# Interface changes in a nanobody designed against a Lentisphaerota carrier domain

The target is a carrier domain-containing protein from Lentisphaerota, of which this sequence may be a single domain. The site is mostly helical and combines several glutamates, an arginine and a set of nonpolar side chains.

Target sequence: MENPTADQVKAWLLEEISAITGTDAKLIDPSHSLSQNGISSMGFVELLIGISREFKIELLNSELSASDVASIDAFAAKIARTGS

Starting nanobody (VHH): QVQLQESGGGLVQAGGSLRLSCAASGGTFRLYAMAWFRQAPGKAREFAAGITRAGYTTDYEDSVKGRFTISRDNAKNTMYLQMNSLKPEDTAVYYCAAERRIYGTGLDDESEYDYWGKGTQVTVSS

Predicted starting complex, target first:
Amino acid sequence: MENPTADQVKAWLLEEISAITGTDAKLIDPSHSLSQNGISSMGFVELLIGISREFKIELLNSELSASDVASIDAFAAKIARTGS
Amino acid sequence: QVQLQESGGGLVQAGGSLRLSCAASGGTFRLYAMAWFRQAPGKAREFAAGITRAGYTTDYEDSVKGRFTISRDNAKNTMYLQMNSLKPEDTAVYYCAAERRIYGTGLDDESEYDYWGKGTQVTVSS
């Protein structure tokens, strides 16, 4: 498996968040958190499952800090680092 | 809800190559994990290759690993199977299949796939 870049993960996250919330991907603000972009606790679980299946990385109860989830940009960077 | 149509099958000599395509319509293609299954004459249908929704993870049945490459182009709503170094035992009807996101098992679990194409025949002569 090739390691995803932060930009690839970010693009994937925006499409998944768009699908979960029904919001146009272009209206999702990557500088804001998942909850600020409309992701509920259930939607977050869906994202974690999708990340695990798509990238074969484990994020449930992993080393997610408050800064890792403060924005979509930060989350994408954490996922990309974890997949390497 | 998604409809799948395979193409690219045919007759090829052993050692040759074919590229199968699976075109999707009627649904949001990027939300589906996809796979190729094949059914040889007189045998049960079996997993050949699978690919996740964005294509970052693939899986292969052992006998095709290194010879077959699954890929997808979500902008074109199409999945592909590049088949190289073909052998007579690769002769089968090849089916594309799609599953909408689930909690599920691996890409190789036939029971997880809800949508199937009609199949395309691949015949490899010796």

All structures are computed, so every effect on binding is a prediction rather than a measurement. Numbering is sequential along each chain and follows no antibody scheme. Residues belong to the binder unless marked as the target's; both chains have an Arg53. Each mutant is compared with the parent sequence, the best design up to that point.

## CDR2 and neighboring CDR1 positions

In the starting design, binder Arg53 forms a salt bridge with target Glu16, and both it and Gly55 make backbone hydrogen bonds to target Glu54. Consider R53I with G55Y, a pair predicted to worsen binding. The mutant cannot be placed reliably on the target. Loss of the charge pair or crowding at the glycine position could be responsible.

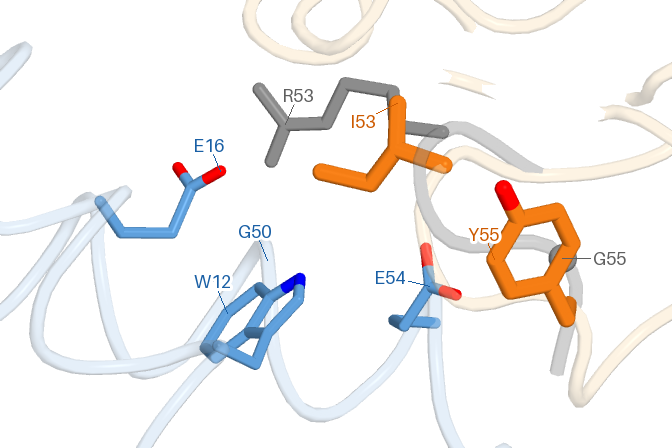
R53I and G55Y laid onto the parent pose near target Trp12, Glu16 and Glu54, with old side chains gray, new ones orange and target residues blue. These views use one predicted model apiece and draw its polar contacts as dashes; a bond that most other predictions lack is treated as absent in the text.

Y56G removes a ring that rests against target Gln8, Glu54 and Phe55, at a position whose backbone also bonds to that glutamate. Predicted binding is looser than for the parent sequence. No dependable pose emerges. Since glycine can still make backbone hydrogen bonds, lost packing or added flexibility is the likelier cause.

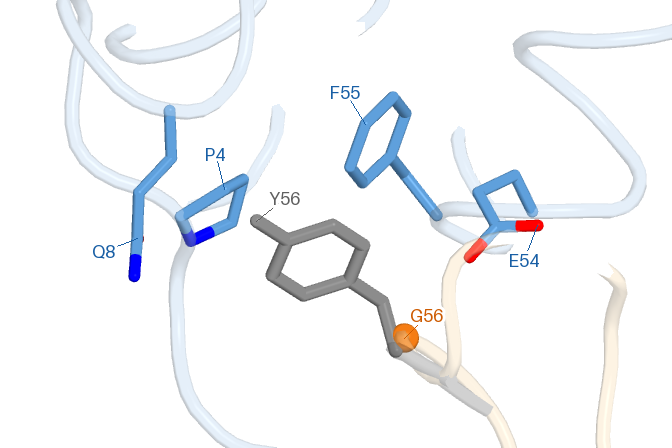
Y56G laid onto the parent pose, with target Pro4, Gln8, Glu54 and Phe55.

L31N and T52N replace a leucine that grazes target Ala19 and a threonine that lies against target Glu54 and hydrogen-bonds to it. Of the two sequences, parent and mutant, the better predicted binder is the parent. The mutant's placement is uncertain, and the two effects cannot be separated.

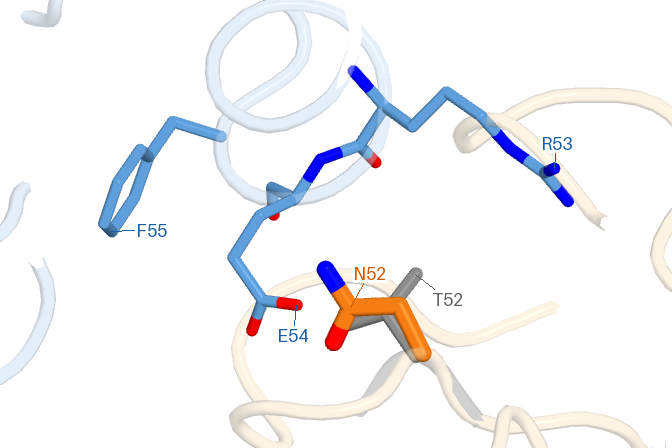
T52N laid onto the parent pose, with target Arg53, Glu54 and Phe55.

T52S keeps a hydroxyl at the position facing target Glu54 and removes only a methyl group. In the model, this seems to hurt binding. No clear pose results, suggesting that threonine's branch supplies packing or orients the hydroxyl.

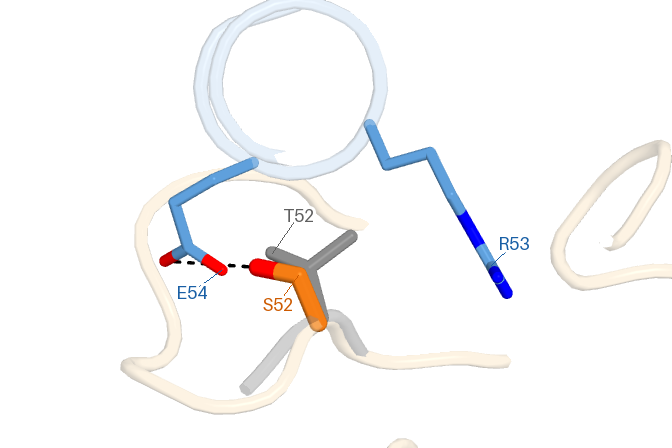
T52S beside target Arg53 and Glu54.

Ala33 in CDR1 has no stable contact with the target. Consider A33D, which is predicted to improve binding greatly. Asp33 forms a salt bridge with target Arg53, which probably outweighs its proximity to the like-charged target Glu54. Leu31 now settles against target Ala19 and Thr52 against target Arg53, while the two chains' Arg53 residues draw close. Glu99 loses its bridge to target Arg53, and Tyr103 its contact with target Ile49. This mutant becomes the parent sequence.

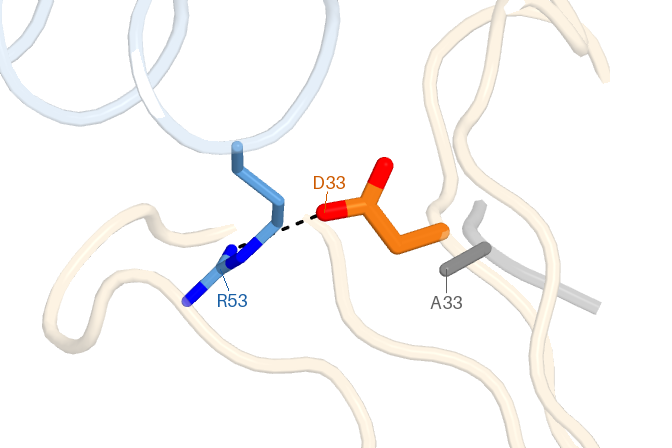
A33D beside target Arg53.

## CDR3 and the adjoining loops

Y56K, R101Y and I102L come together. Tyr56 lies against target Met1, Gln8, Glu54 and Phe55, Arg101 has no consistent partner, and Ile102 skims target Ile49 and Arg53. Computed binding is far looser than for the parent sequence. The complex is poorly defined; losing the Tyr56 ring is a plausible contributor, given Y56G, but is not isolated here.

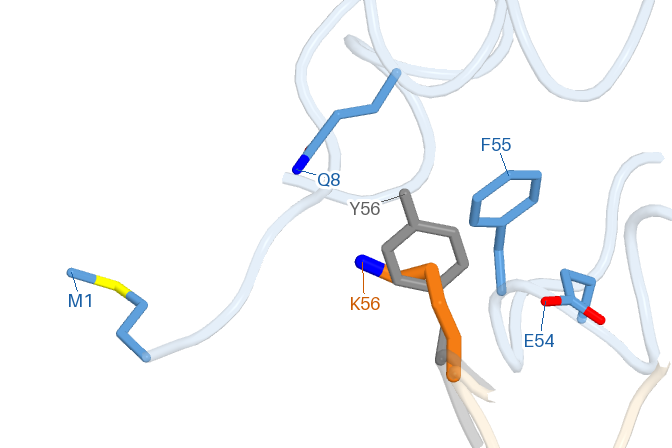
Y56K with target Met1, Gln8, Glu54 and Phe55.

D33R, T58I and L107F alter the aspartate paired with target Arg53, a threonine without a lasting contact, and a leucine resting on that same arginine. Between parent and mutant, the prediction favors the parent by a wide margin. No reliable pose is found. Charge reversal at position 33 could turn attraction into repulsion, although the other changes may contribute.

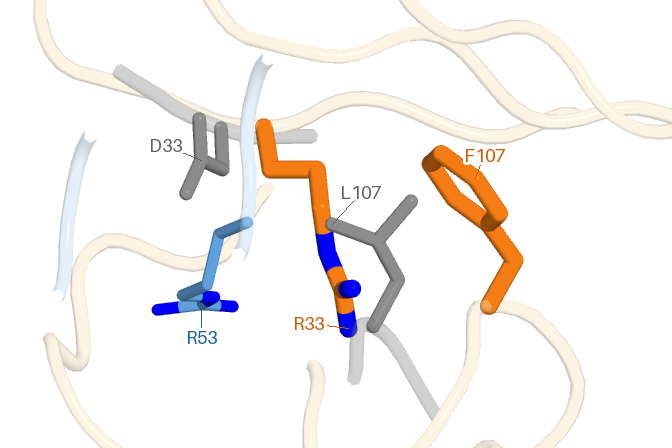
D33R and L107F around target Arg53.

R100N replaces an arginine that forms a salt bridge with target Glu16. The change appears to hurt modeled binding severely. Asn100 makes no persistent contact, so in this parent the short, neutral amide probably forfeits a useful charge pair.

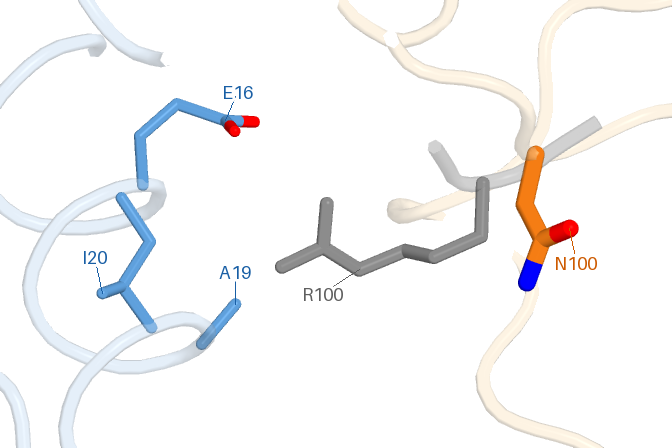
R100N with target Glu16, Ala19 and Ile20.

Leu31 contacts target Ala19, while Ala54 touches target Glu54 and bonds to it through the backbone. Consider L31N with A54F, which together are expected to weaken binding. Phe54 keeps the alanine's contacts and adds target Ala11, Trp12 and Glu15, whereas Asn31 only brushes target Glu15 and Ala19. Target Arg53 regains its bridge to Glu99 but loses a backbone hydrogen bond from Gly104. These mixed shifts do not clearly explain the decline.

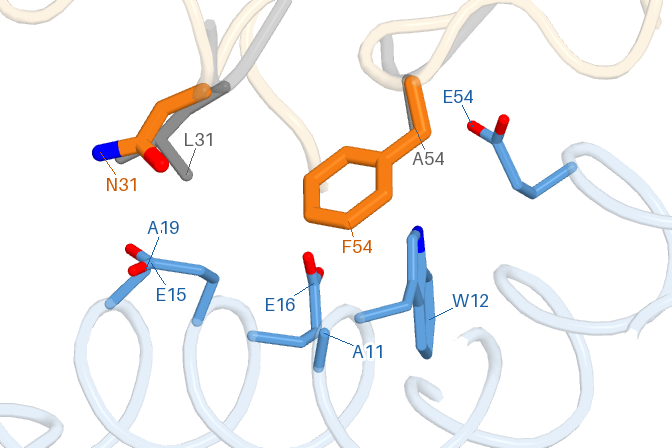
A54F and L31N with target Ala11, Trp12, Glu15, Ala19 and Glu54.

L31I, T52W and G55Y affect the contact with target Ala19, the threonine fitted against target Arg53 and Glu54, and the glycine bonded to that glutamate. The mutant is predicted to bind much more loosely than the parent sequence. It has no well-defined placement, perhaps because two large rings cannot fit where CDR2 approaches the helix closely.

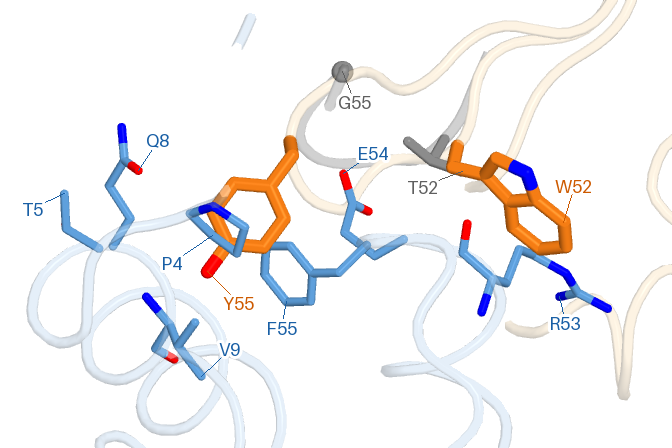
G55Y and T52W laid onto the parent pose near target Gln8, Arg53, Glu54 and Phe55.

## The surface around target Ile49 and Arg53

I102Y, G106D and L107M surround target Arg53, which Leu107 lies against and Ile102 and Gly106 touch lightly. Of the two sequences, neither is the better predicted binder, so the parent stays. Tyr102 covers target Ile49, Gly50 and Arg53. That arginine also gains a backbone hydrogen bond from Asp106 and a salt bridge with Glu99, and Met107 preserves the leucine's contact. The added contacts bring no evident net benefit.

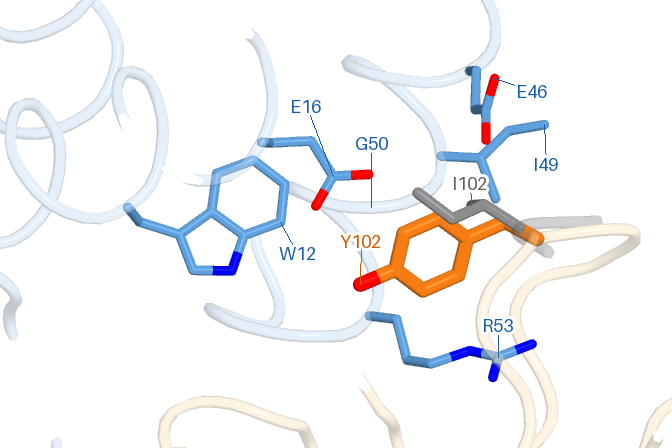
I102Y with target Trp12, Ile49, Gly50 and Arg53.

T105I changes a residue in marginal contact with target Ser52 and Arg53. It seems neutral for computed binding and is not retained. Ile105 only grazes those residues and target Ile49, so the side chain is probably too peripheral to matter much.

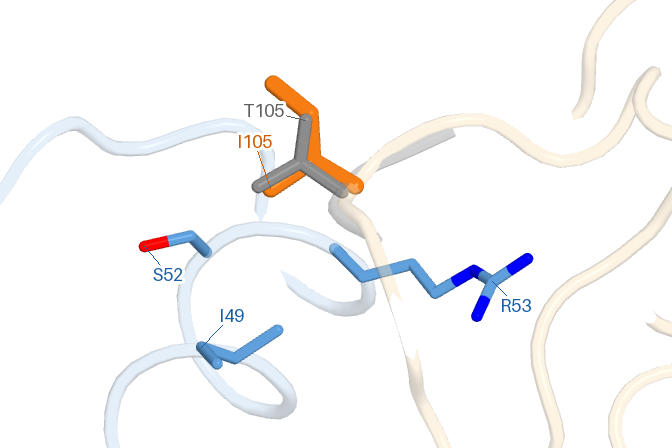
T105I with target Ile49, Ser52 and Arg53.

In CDR2, Thr52 hydrogen-bonds to target Glu54, binder Arg53 pairs with target Glu16, and Tyr56 covers the patch around target Phe55. Consider T52K, R53G and Y56N, which together are predicted to worsen binding greatly. No trustworthy pose remains, plausibly because several supporting side chains disappear at once.

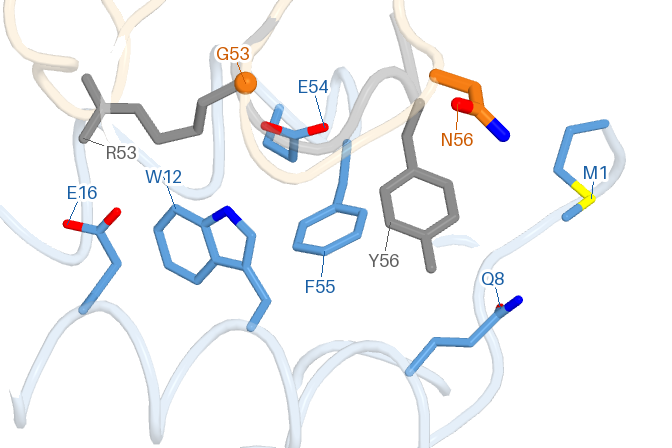
Y56N and R53G laid onto the parent pose near target Gln8, Glu16, Glu54 and Phe55.

T52H, I102M and G106W replace the threonine against target Arg53 and Glu54 and two residues that skim the same arginine. Expected binding is far looser than for the parent sequence. The binding geometry is unresolved. Added bulk at position 52 or 106 may obstruct the approach, but no single change can be blamed.

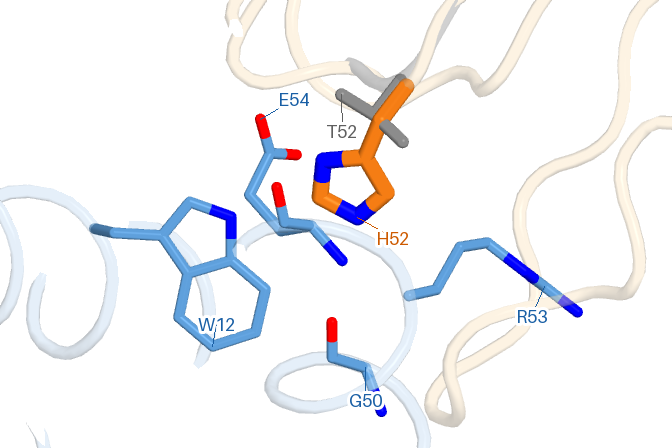
T52H laid onto the parent pose, with target Trp12, Gly50, Arg53 and Glu54.

## The surface around target Trp12 and Ala19

L31N, A54F and I102Y are combined, at positions that respectively contact target Ala19, contact target Glu54, and brush target Ile49 and Arg53. Of parent and mutant, the better predicted binder is the mutant, which becomes the parent sequence. Phe54 lies against target Ala11, Trp12 and Glu15, and Tyr102 against target Trp12, Ile49, Gly50 and Arg53; Asn31 makes only light contact. Target Arg53 gains a salt bridge with Glu99 and a backbone hydrogen bond from Thr105.

Only I102Y distinguishes this mutant from the unfavorable L31N and A54F pair, so the tyrosine helps in this setting, although its earlier combination was neutral. Both rings now reach target Trp12, which suggests that they cooperate.

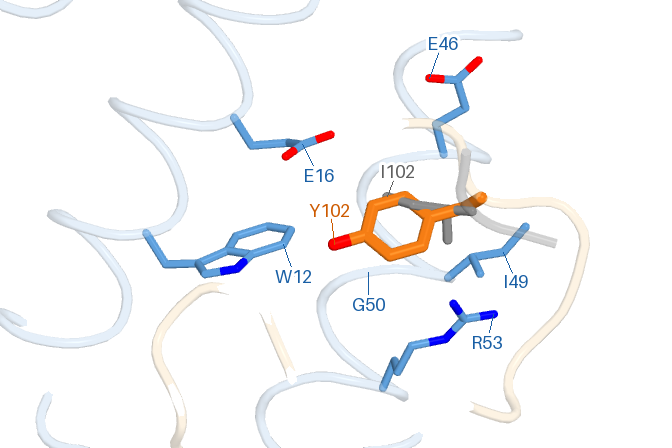
I102Y with target Trp12, Glu16, Glu46, Ile49, Gly50 and Arg53.

R100Q and L107M act on a parent in which Arg100 touches target Ala19 and hydrogen-bonds to its backbone, while Leu107 rests on target Arg53. The pair seems to help predicted binding and is carried forward. Gln100 and Met107 only graze those partners, and salt bridges are lost from Arg30 to target Glu15 and from Glu99 to target Arg53, so the contacts do not explain the gain. Arg100 no longer pairs with target Glu16 in this parent, which may make it easier to replace than in the R100N mutant.

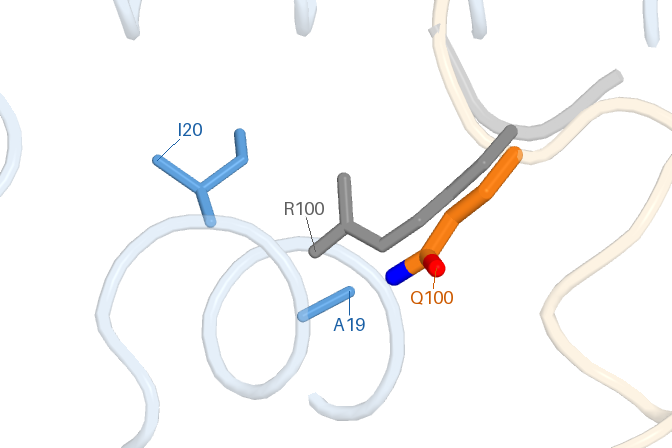
R100Q with target Ala19 and Ile20.

## The interface as a whole

The best design carries L31N, A33D, A54F, R100Q, I102Y and L107M. It is predicted to bind far better than the starting nanobody, and its interface is modeled with confidence.

Final sequence: QVQLQESGGGLVQAGGSLRLSCAASGGTFRNYDMAWFRQAPGKAREFAAGITRFGYTTDYEDSVKGRFTISRDNAKNTMYLQMNSLKPEDTAVYYCAAEQRYYGTGMDDESEYDYWGKGTQVTVSS

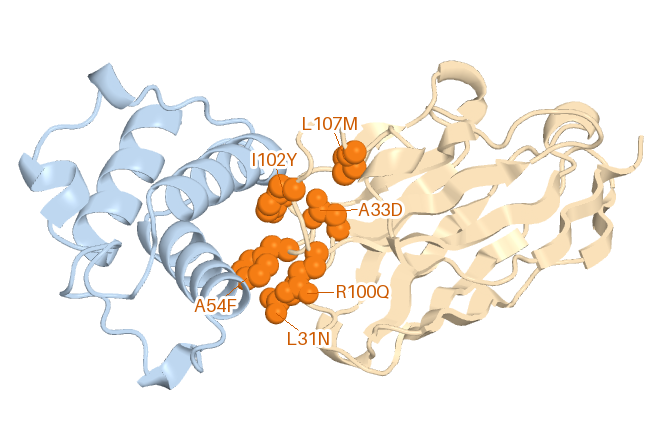
The whole final complex, with the target pale blue, the binder pale orange and side chains that differ from the start as orange spheres.

The predictions favor a CDR2 that hydrogen-bonds to target Glu54 along positions 52 to 57, largely through backbone groups. Its preferred side chains are a compact, branched threonine at 52, an arginine at 53 for target Glu16, and a tyrosine at 56 against target Phe55. The clearest single gain is an aspartate at 33 paired with target Arg53, which Glu112 also engages in the final model. Aromatic rings at 54 and 102 are favored together around target Trp12, in a design that also carries Asn31. Gln100 and Met107 are supported only as a pair.

The predictions disfavor even a conservative change at Thr52, removal of the Tyr56 ring, and shortening Arg100 to asparagine while it pairs with target Glu16. Bulk at Gly55, loss of binder Arg53 and a positive charge at 33 also look unfavorable, though each appears only alongside other changes.